The target was a secretion system C-terminal sorting domain-containing protein from Flavobacteriaceae.

Target sequence: MKKNYFYTLILLFIFSISIQAQDSRVVVNKSQDPVIEGLSVYPNPNNTGKVFITSKSNLEKKVEIFDVLGKKVVDVTLYTKELNISNLNPGVYIIKVKEGEASATRKLIIN

Starting binder sequence: DNETEILLKLLIISLIITIYLTVKKVKKLKKKLKKLKNAPPDDDEEQAPEIEKTVKDLKTTIILGTINIILHIYLIIAIKND

Predicted complex (target, then binder):
């Protein structure tokens, strides 16, 4: 069945090329979720070990922080504005905030 | 025989090319990610989604590239055992 091996080789080579073809440009897309009005995440960059997350509605917020590789390092529900991040190493992080049906994503730099 | 030997040579060449292309793509995505991480911070929502997309592309490339390499090795072994 050497013809089947030739067909398999061709498929594997095409698959290899397809992996390369995933180089797509990033286009800014509008989020489908409502925005969080008046959202502020400060200080950023952060060197204090505490981050403040505020918004116009001031409702409880579900806050997730991921490292840049996608590992979740913080998962809390905030009823106040203050979040302790003193246990996080310096680096770049992604903060995801959900308030009601609204959501937001921000880059956080920890020094 | 001669046909089997040609198949094995082509598979080995394809494996070398696959490894090279996968490593090249991983290096390109890592360089893009470093550039996004070092960009000045602001409350701009565009940087965070692009970082996430770049990490997803990096993970996908590593996973699919590894599977492709394993399939090449499996096929080489299968042909040798026939």
């Amino acid at each position: 069945m050497k013809k089947n091996y030739f067909y398999t080789l061709i498929l594997l080579f095409i698959f290899s090329i397809s992996i390369q073809a995933q180089d797509s440009r990033v286009v800014v897309n509008k989020s489908q979720d409502p925005v969080i009005e008046g959202l502020s995440v400060y200080p950023n960059p952060n060197n204090t070990g505490k981050v403040f997350i505020t918004s116009k509605s001031n409702l409880e917020k579900k806050v997730e922080i991921f490292d840049v590789l996608g590992k979740k390092v913080v998962d809390v529900t905030l009823y106040t504005k203050e979040l302790n991040i003193s246990n996080l190493n310096p680096g770049v992080y992604i903060i995801k905030v959900k308030e009601g049906e609204a959501s937001a994503t921000r880059k956080l730099i920890i020094n | 025989d001669n046909e089997t030997e040609i198949l094995l040579k082509l598979l080995i060449i394809s494996l070398i090319i696959t490894i090279y292309l996968t490593v090249k793509k991983v290096k390109k995505l890592k360089k893009k990610l470093k550039k996004l991480k070092n960009a000045p911070p602001d409350d701009d929502e565009e940087q965070a989604p692009e970082i996430e997309k770049t990490v997803k592309d990096l993970k996908t490339t590593i996973i699919l590239g590894t599977i492709n390499i394993i399939l090449h090795i499996y096929l080489i072994i299968a042909i040798k055992n026939d």

Every structure and outcome here was computed, and none was confirmed by experiment.

The first design was Leu7→Met + Glu50→Phe. In the binder's first helix, Leu7 lay against target Tyr5 and Phe6, while Glu50, in its second helix, touched target Val26. The modelled interaction got weaker, so the starting binder remained the parent, the best design so far. The variant could not be placed reliably on the target, leaving no contacts to tell us which swap was responsible.

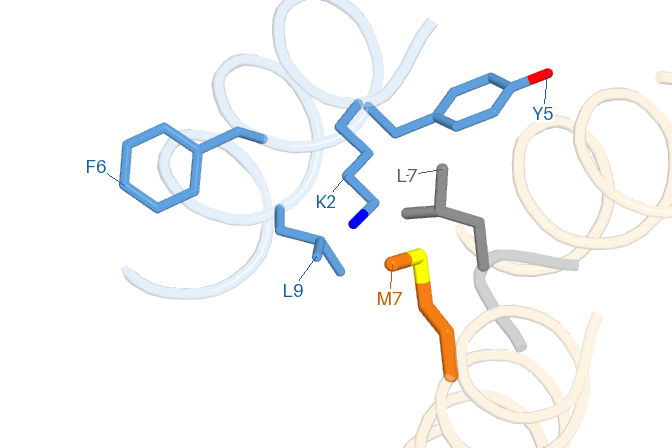
Leu7→Met beside target Lys2, Tyr5, Phe6 and Leu9, with the old side chain gray, the new one orange and target residues blue. These views use one predicted model apiece and draw its polar contacts as dashes; the discussion ignores those that don't recur across predictions.

Next came Ile51→Glu + Glu52→His, in the second helix. Both old residues rested on target Ile94; Ile51 also met target Lys107, and Glu52 formed a salt bridge with target Lys96. The pair was predicted to weaken binding and was dropped. No dependable complex emerged. Putting charge on a hydrophobic contact and removing a salt-bridging acid were both plausible causes.

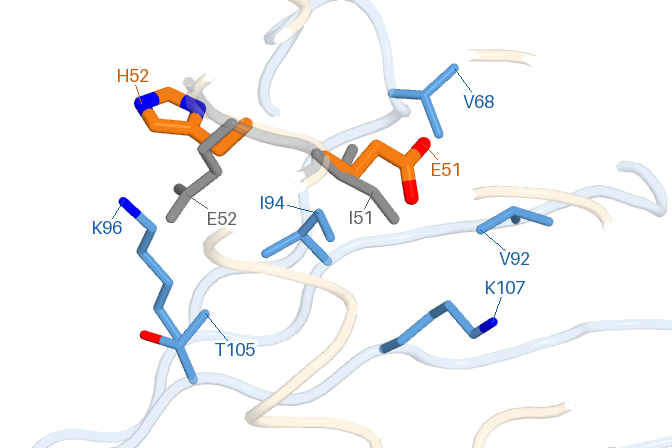
Ile51→Glu + Glu52→His overlaid on the parent's pose, near target Ile94, Lys96 and Lys107.

Pro49→Glu changed a second-helix residue that had no lasting contact with the target. The modelled interaction got stronger, and this design became the parent. Glu49 made a salt bridge with target Lys30, and binder Glu45 gained contacts with target Ala104 and Thr105. The new charge pair probably helped, as might the removal of proline, which cannot donate a helical backbone hydrogen bond.

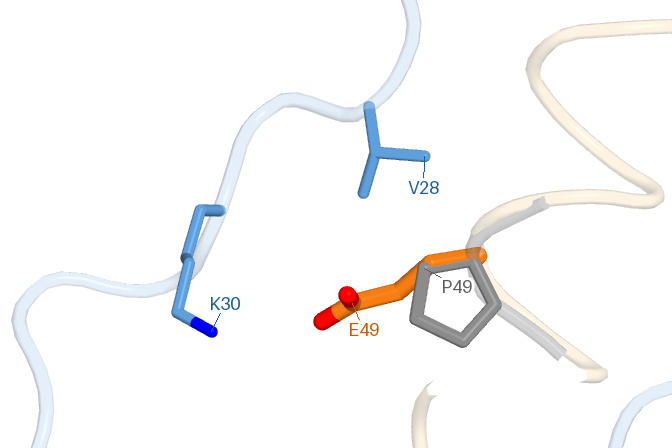
Pro49→Glu with target Val28 and Lys30.

In Lys25→Trp + Asp57→His, first-helix Lys25 had hydrogen-bonded to the backbone of target Gln20 and Gln22. Second-helix Asp57 had bonded to target Gln22 and Ser24, close to the like charge of target Asp23. Predicted binding hardly moved, and the parent stayed. Trp25 leaned on target Gln20 and His57 on target Gln22, without the hydrogen bonds. Relief of charge repulsion may have offset those losses.

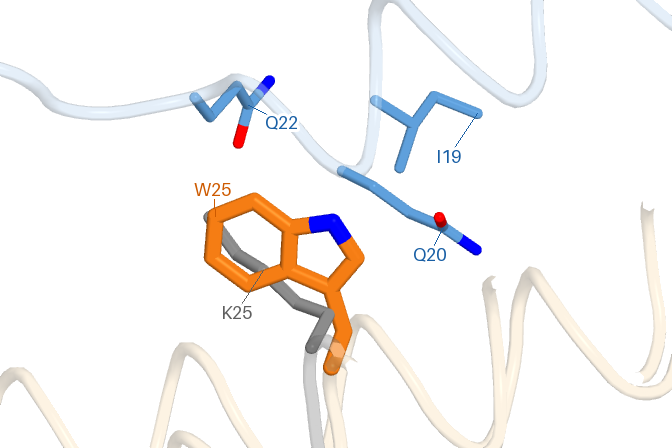
Lys25→Trp beside target Ile19, Gln20 and Gln22.

Farther along the second helix, Leu71→Ile altered a side chain resting on target Leu12. The modelled interaction was about as strong as before, and the swap was not kept. Ile71 reached the same leucine, suggesting that either hydrophobic shape could serve, although a few contacts slipped elsewhere.

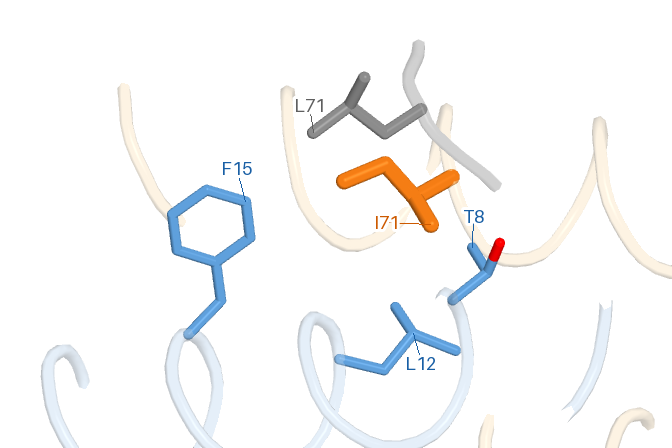
Leu71→Ile among target Thr8, Leu12 and Phe15.

Lys53→Ala + Asp57→Asn returned to the middle of that helix. Lys53 had a salt bridge to target Asp23 and touched target Ser24 and Val27, while Asp57 had its bonds to target Gln22 and Ser24. This design was predicted to weaken binding and was set aside. Ala53 held no regular contact, and Asn57 only grazed the target. Loosening two neighboring attachments together may have been too costly, but their shares could not be separated.

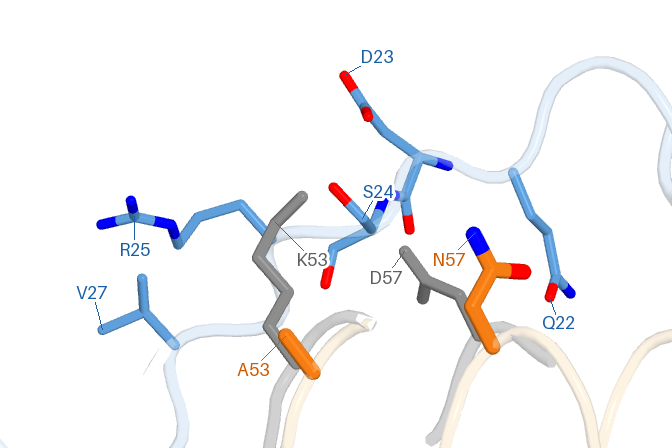
Lys53→Ala + Asp57→Asn facing target Gln22, Asp23, Ser24, Arg25 and Val27.

Thr18→Ser + Ala48→Lys made one swap in each helix. Thr18 had hydrogen-bonded to target Ser16, and Ala48 had nestled against target strand residues Thr105 and Arg106. The modelled interaction got much weaker, so the parent stood. With no trustworthy arrangement to inspect, we could only suspect that a long, positive lysine fitted poorly in a small space beside an arginine. A contribution from Ser18 remained possible.

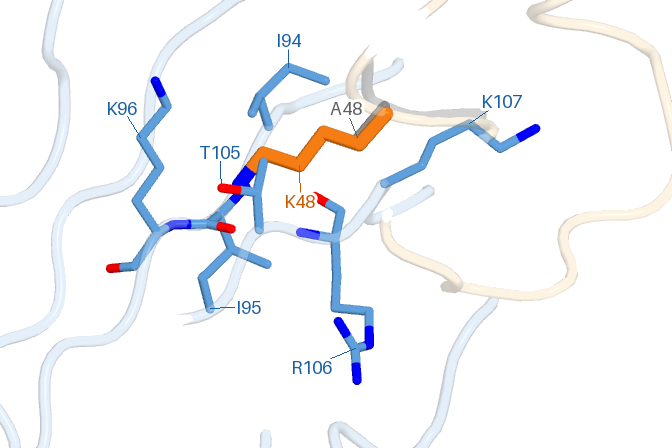
Ala48→Lys superimposed on the parent's pose, near target Ile94, Thr105, Arg106 and Lys107.

Thr18→Ala + Leu36→Glu changed that same partner of target Ser16, along with Leu36, late in the first helix, which had a backbone hydrogen bond to target Lys107. Together they were predicted to strengthen binding, and both were carried forward. Ala18 only brushed the serine, Glu36 kept the backbone bond, and binder Lys37 gained one to the same target lysine. An acid near that lysine may have been favorable, though no salt bridge appeared and neither swap was tried alone.

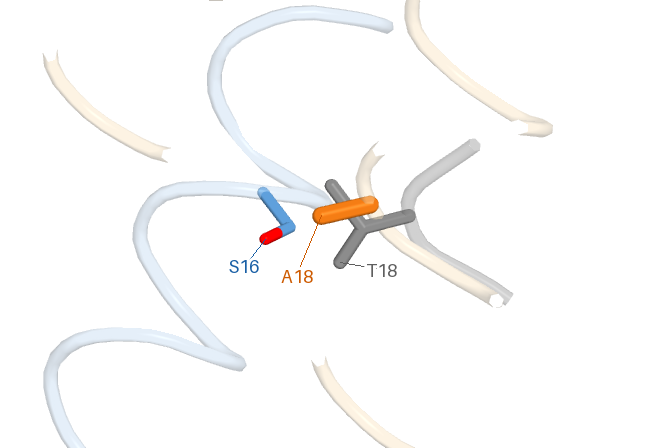
Thr18→Ala opposite target Ser16.

One position along, Lys37→Leu replaced a residue that lay on target Val68 and Val92 and bonded through its backbone to target Lys107. Predicted binding stayed roughly level, and the parent was retained. Leu37 preserved all these contacts, while binder Ile51 lost touch with target Val68. Lysine's hydrocarbon stem had perhaps already supplied what the valines needed.

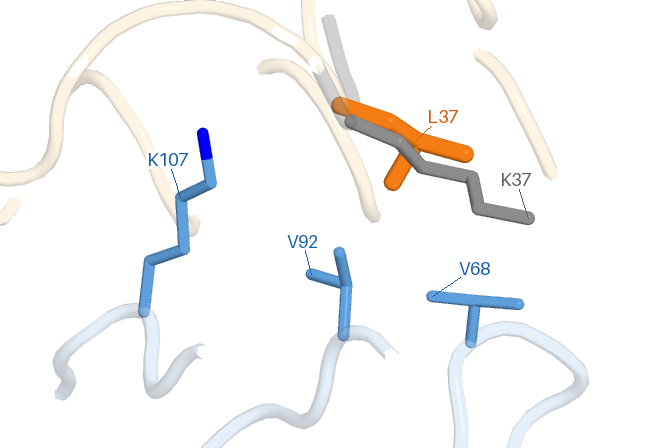
Lys37→Leu with target Val68, Val92 and Lys107.

Then came Asp57→Tyr + Asn68→Phe in the second helix. Asp57 had bonded to target Gln22 and Ser24; Asn68 had touched target Phe15 and hydrogen-bonded to target Ser16. The modelled interaction got weaker, and neither swap was kept. Tyr57 met target Asp23 and Val26, while Phe68 spread across target Leu12, Phe15, Ser16 and Ile19. The broader packing apparently did not repay the loss of the original hydrogen bonds and of several first-helix contacts.

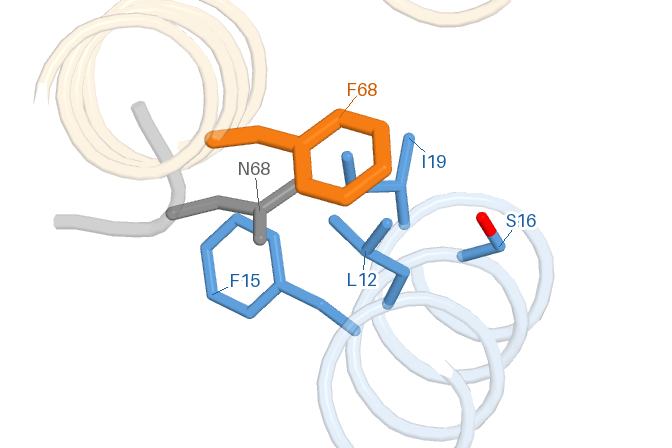
Asn68→Phe beside target Leu12, Phe15, Ser16 and Ile19.

In the loop between the binder's helices, Pro41→Trp replaced a ring seated against target Asn44, Pro45 and Ile109. This single swap was predicted to weaken binding greatly and was discarded. The variant had no convincing position on the target. Proline likely offered both a compact fit and a constrained loop, neither of which bulky tryptophan could reproduce.

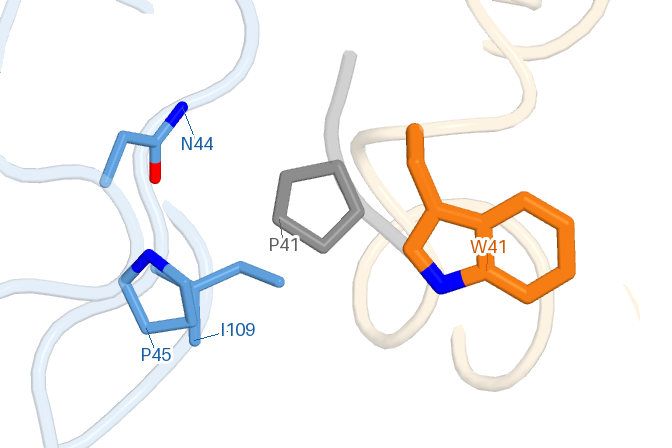
Pro41→Trp laid over the parent's pose, with target Asn44, Pro45 and Ile109.

Glu52→Phe + Thr60→Ser took us back to the second helix, where Glu52 touched target Ile94 and paired with target Lys96, and Thr60 touched target Gln22. The result was a weaker modelled interaction, leaving the parent in place. Phe52 still lay on the isoleucine, and Ser60 hydrogen-bonded to the glutamine. The missing salt bridge was the likeliest explanation, although the paired swaps left that unproven.

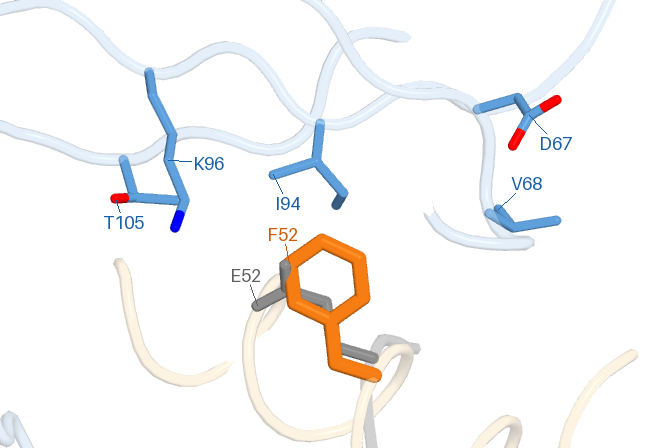
Glu52→Phe near target Val68, Ile94, Lys96 and Thr105.

Leu11→Ser + Lys37→Leu involved two first-helix residues: Leu11, against target Leu9, and Lys37, contacting target Val68, Val92 and Lys107. The modelled interaction got stronger, making this the new parent. Ser11 scarcely reached target Leu9, and Leu37 kept the old contacts. Meanwhile binder Leu75 gained packing on target Leu9 and Leu12, and binder Ala78 on target Tyr5. Since Lys37→Leu alone had changed little, the gain pointed to Ser11, by itself or with Leu37. Perhaps the smaller residue let the second helix settle closer to the target.

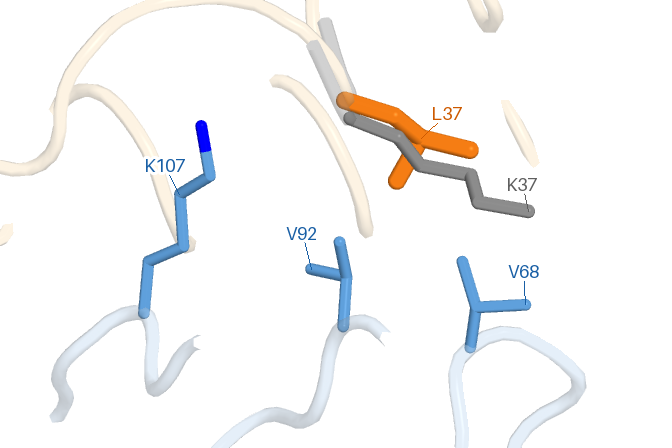
Lys37→Leu alongside target Val68, Val92 and Lys107.

Lys53→Ala then appeared on its own. In this parent, Lys53 touched target Arg25 and made a backbone hydrogen bond to target Ser24. There was essentially no change in predicted binding, and the swap was not adopted. Ala53 kept the bond, which needed no long side chain. That cast some suspicion on Asp57→Asn in the earlier pairing, though Lys53 had different contacts then.

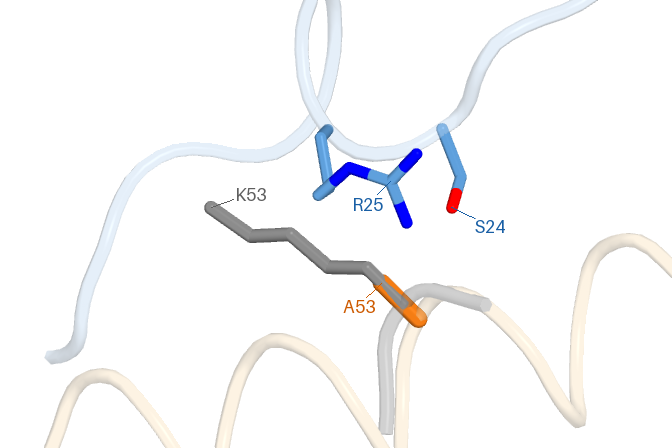
Lys53→Ala next to target Ser24 and Arg25.

Glu45→Gln + Lys59→Ser changed two charged residues of the second helix. Glu45 had lain on target Ala104 and Thr105, bonded to the latter's backbone and formed a salt bridge with target Arg106. Lys59 had bonded to the backbone of target Leu69. The swaps were predicted to weaken binding and were left behind. Gln45 retained everything except the salt bridge, while Ser59 made no persistent contact. Either lost polar link could have mattered.

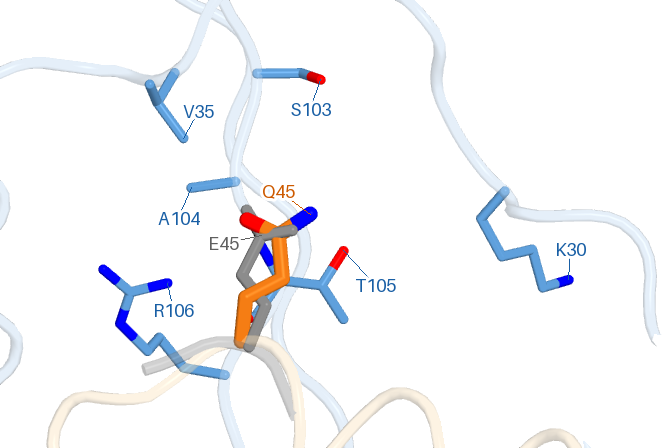
Glu45→Gln near target Lys30, Ala104, Thr105 and Arg106.

Asn38→Trp + Glu45→Gln combined the same change opposite target Arg106 with one at the end of the first helix, where Asn38 just skimmed target Lys107. The modelled interaction got far weaker, and the parent carried on. No reliable binding geometry was found. Because the previous design had stayed in place with Gln45, tryptophan's bulk beside the loop was a reasonable suspect, though it was never tested alone.

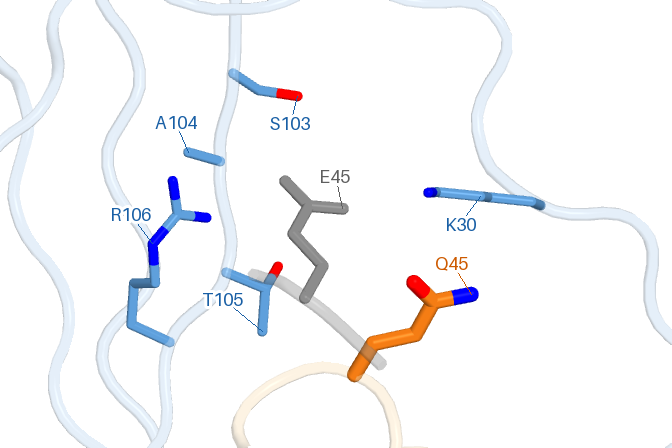
Glu45→Gln overlaid on the parent's pose, beside target Ala104, Thr105 and Arg106.

Ile51→Lys changed only the second-helix residue lying against target Ile94 and Lys107. It was predicted to weaken binding sharply and was rejected. As in the design containing Glu51, the binder's placement became uncertain. With both charges faring poorly, this site seemed to need a hydrophobic side chain to meet the target's isoleucine and the stem of its lysine.

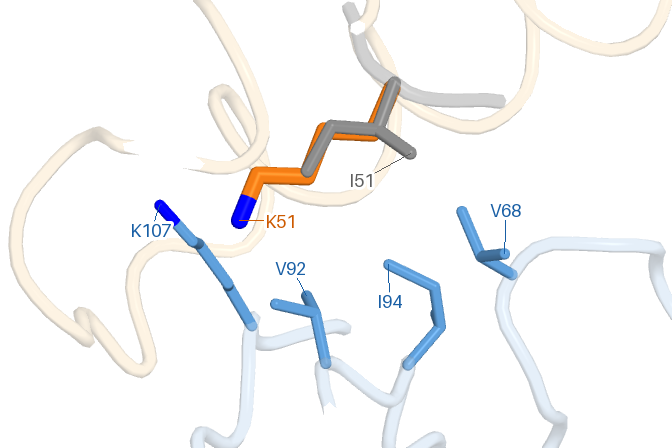
Ile51→Lys set onto the parent's pose, among target Val68, Val92, Ile94 and Lys107.

Near the binder's C-terminus, Ile79→Trp replaced a contact with target Tyr5. The modelled interaction got weaker, so isoleucine stayed. Trp79 reached target Lys2 as well as the tyrosine, but binder Ala78 lost its packing on that tyrosine and binder Asp82 its hydrogen bond to it. The large ring may have made room for itself at its neighbors' expense.

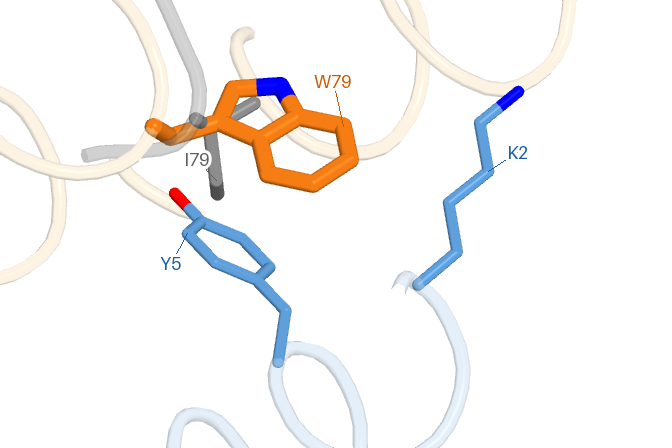
Ile79→Trp with target Lys2 and Tyr5.

In Glu50→Tyr + Gly65→Phe, both in the second helix, Glu50 had formed a salt bridge with target Arg25, and Gly65 had only glancing contact with target Ile19. The design was predicted to weaken binding by a wide margin and was not kept. Tyr50 found no stable partner, Phe65 still hardly met the isoleucine, and binder Glu45 lost its bond to target Thr105. The lost polar links may have contributed, but the contacts did not fully explain so large a drop.

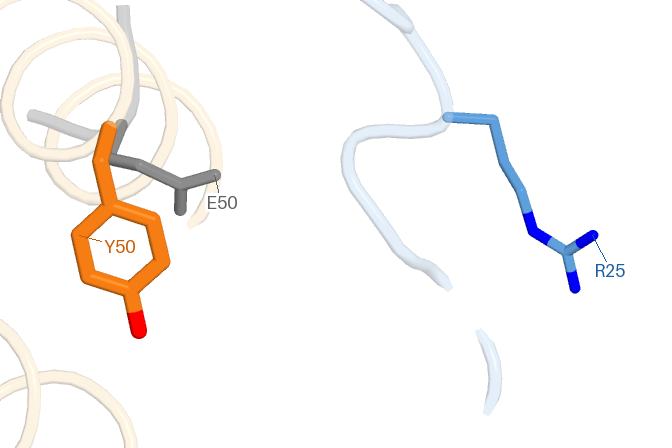
Glu50→Tyr opposite target Arg25.

The best design overall thus carried Leu11→Ser + Thr18→Ala + Leu36→Glu + Lys37→Leu + Pro49→Glu, and its modelled interaction was much stronger than the starting binder's.

Final binder sequence: DNETEILLKLSIISLIIAIYLTVKKVKKLKKKLKKELNAPPDDDEEQAEEIEKTVKDLKTTIILGTINIILHIYLIIAIKND

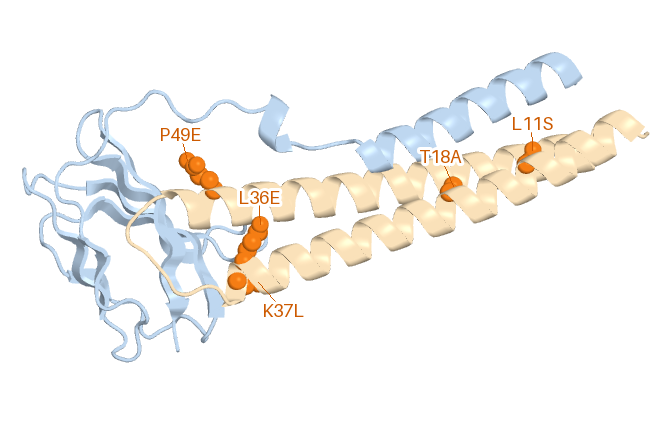
The whole final complex, with the target pale blue, the binder pale orange and side chains that differ from the start as orange spheres.

What, then, did this target want from a binder? Around its strands, the predictions favored compact, nonpolar residues: binder Pro41 against target Asn44, Pro45 and Ile109, binder Ile51 against target Ile94 and Lys107, and probably a small residue at binder position 48. Nearby, they favored acids facing the target's positive charges, with binder Glu45, Glu49, Glu50 and Glu52 meeting target Arg106, Lys30, Arg25 and Lys96, respectively. Of those acids, only Glu49 was tested alone. Binder positions 36, 37 and 39 held target Lys107 through their backbones.

Along the target's N-terminal helix, the preferred design used aliphatic side chains at binder positions 64, 71, 75 and 79, kept polar Asn68 opposite target Ser16, and carried small residues at 11 and 18. The predictions tolerated alanine at binder position 53 and isoleucine at 71. They argued against charge at 51 and tryptophan at 41 or 79, and, less certainly because the swaps came in pairs, against bulk at 38 or 48 and the removal of the salt-bridging glutamates.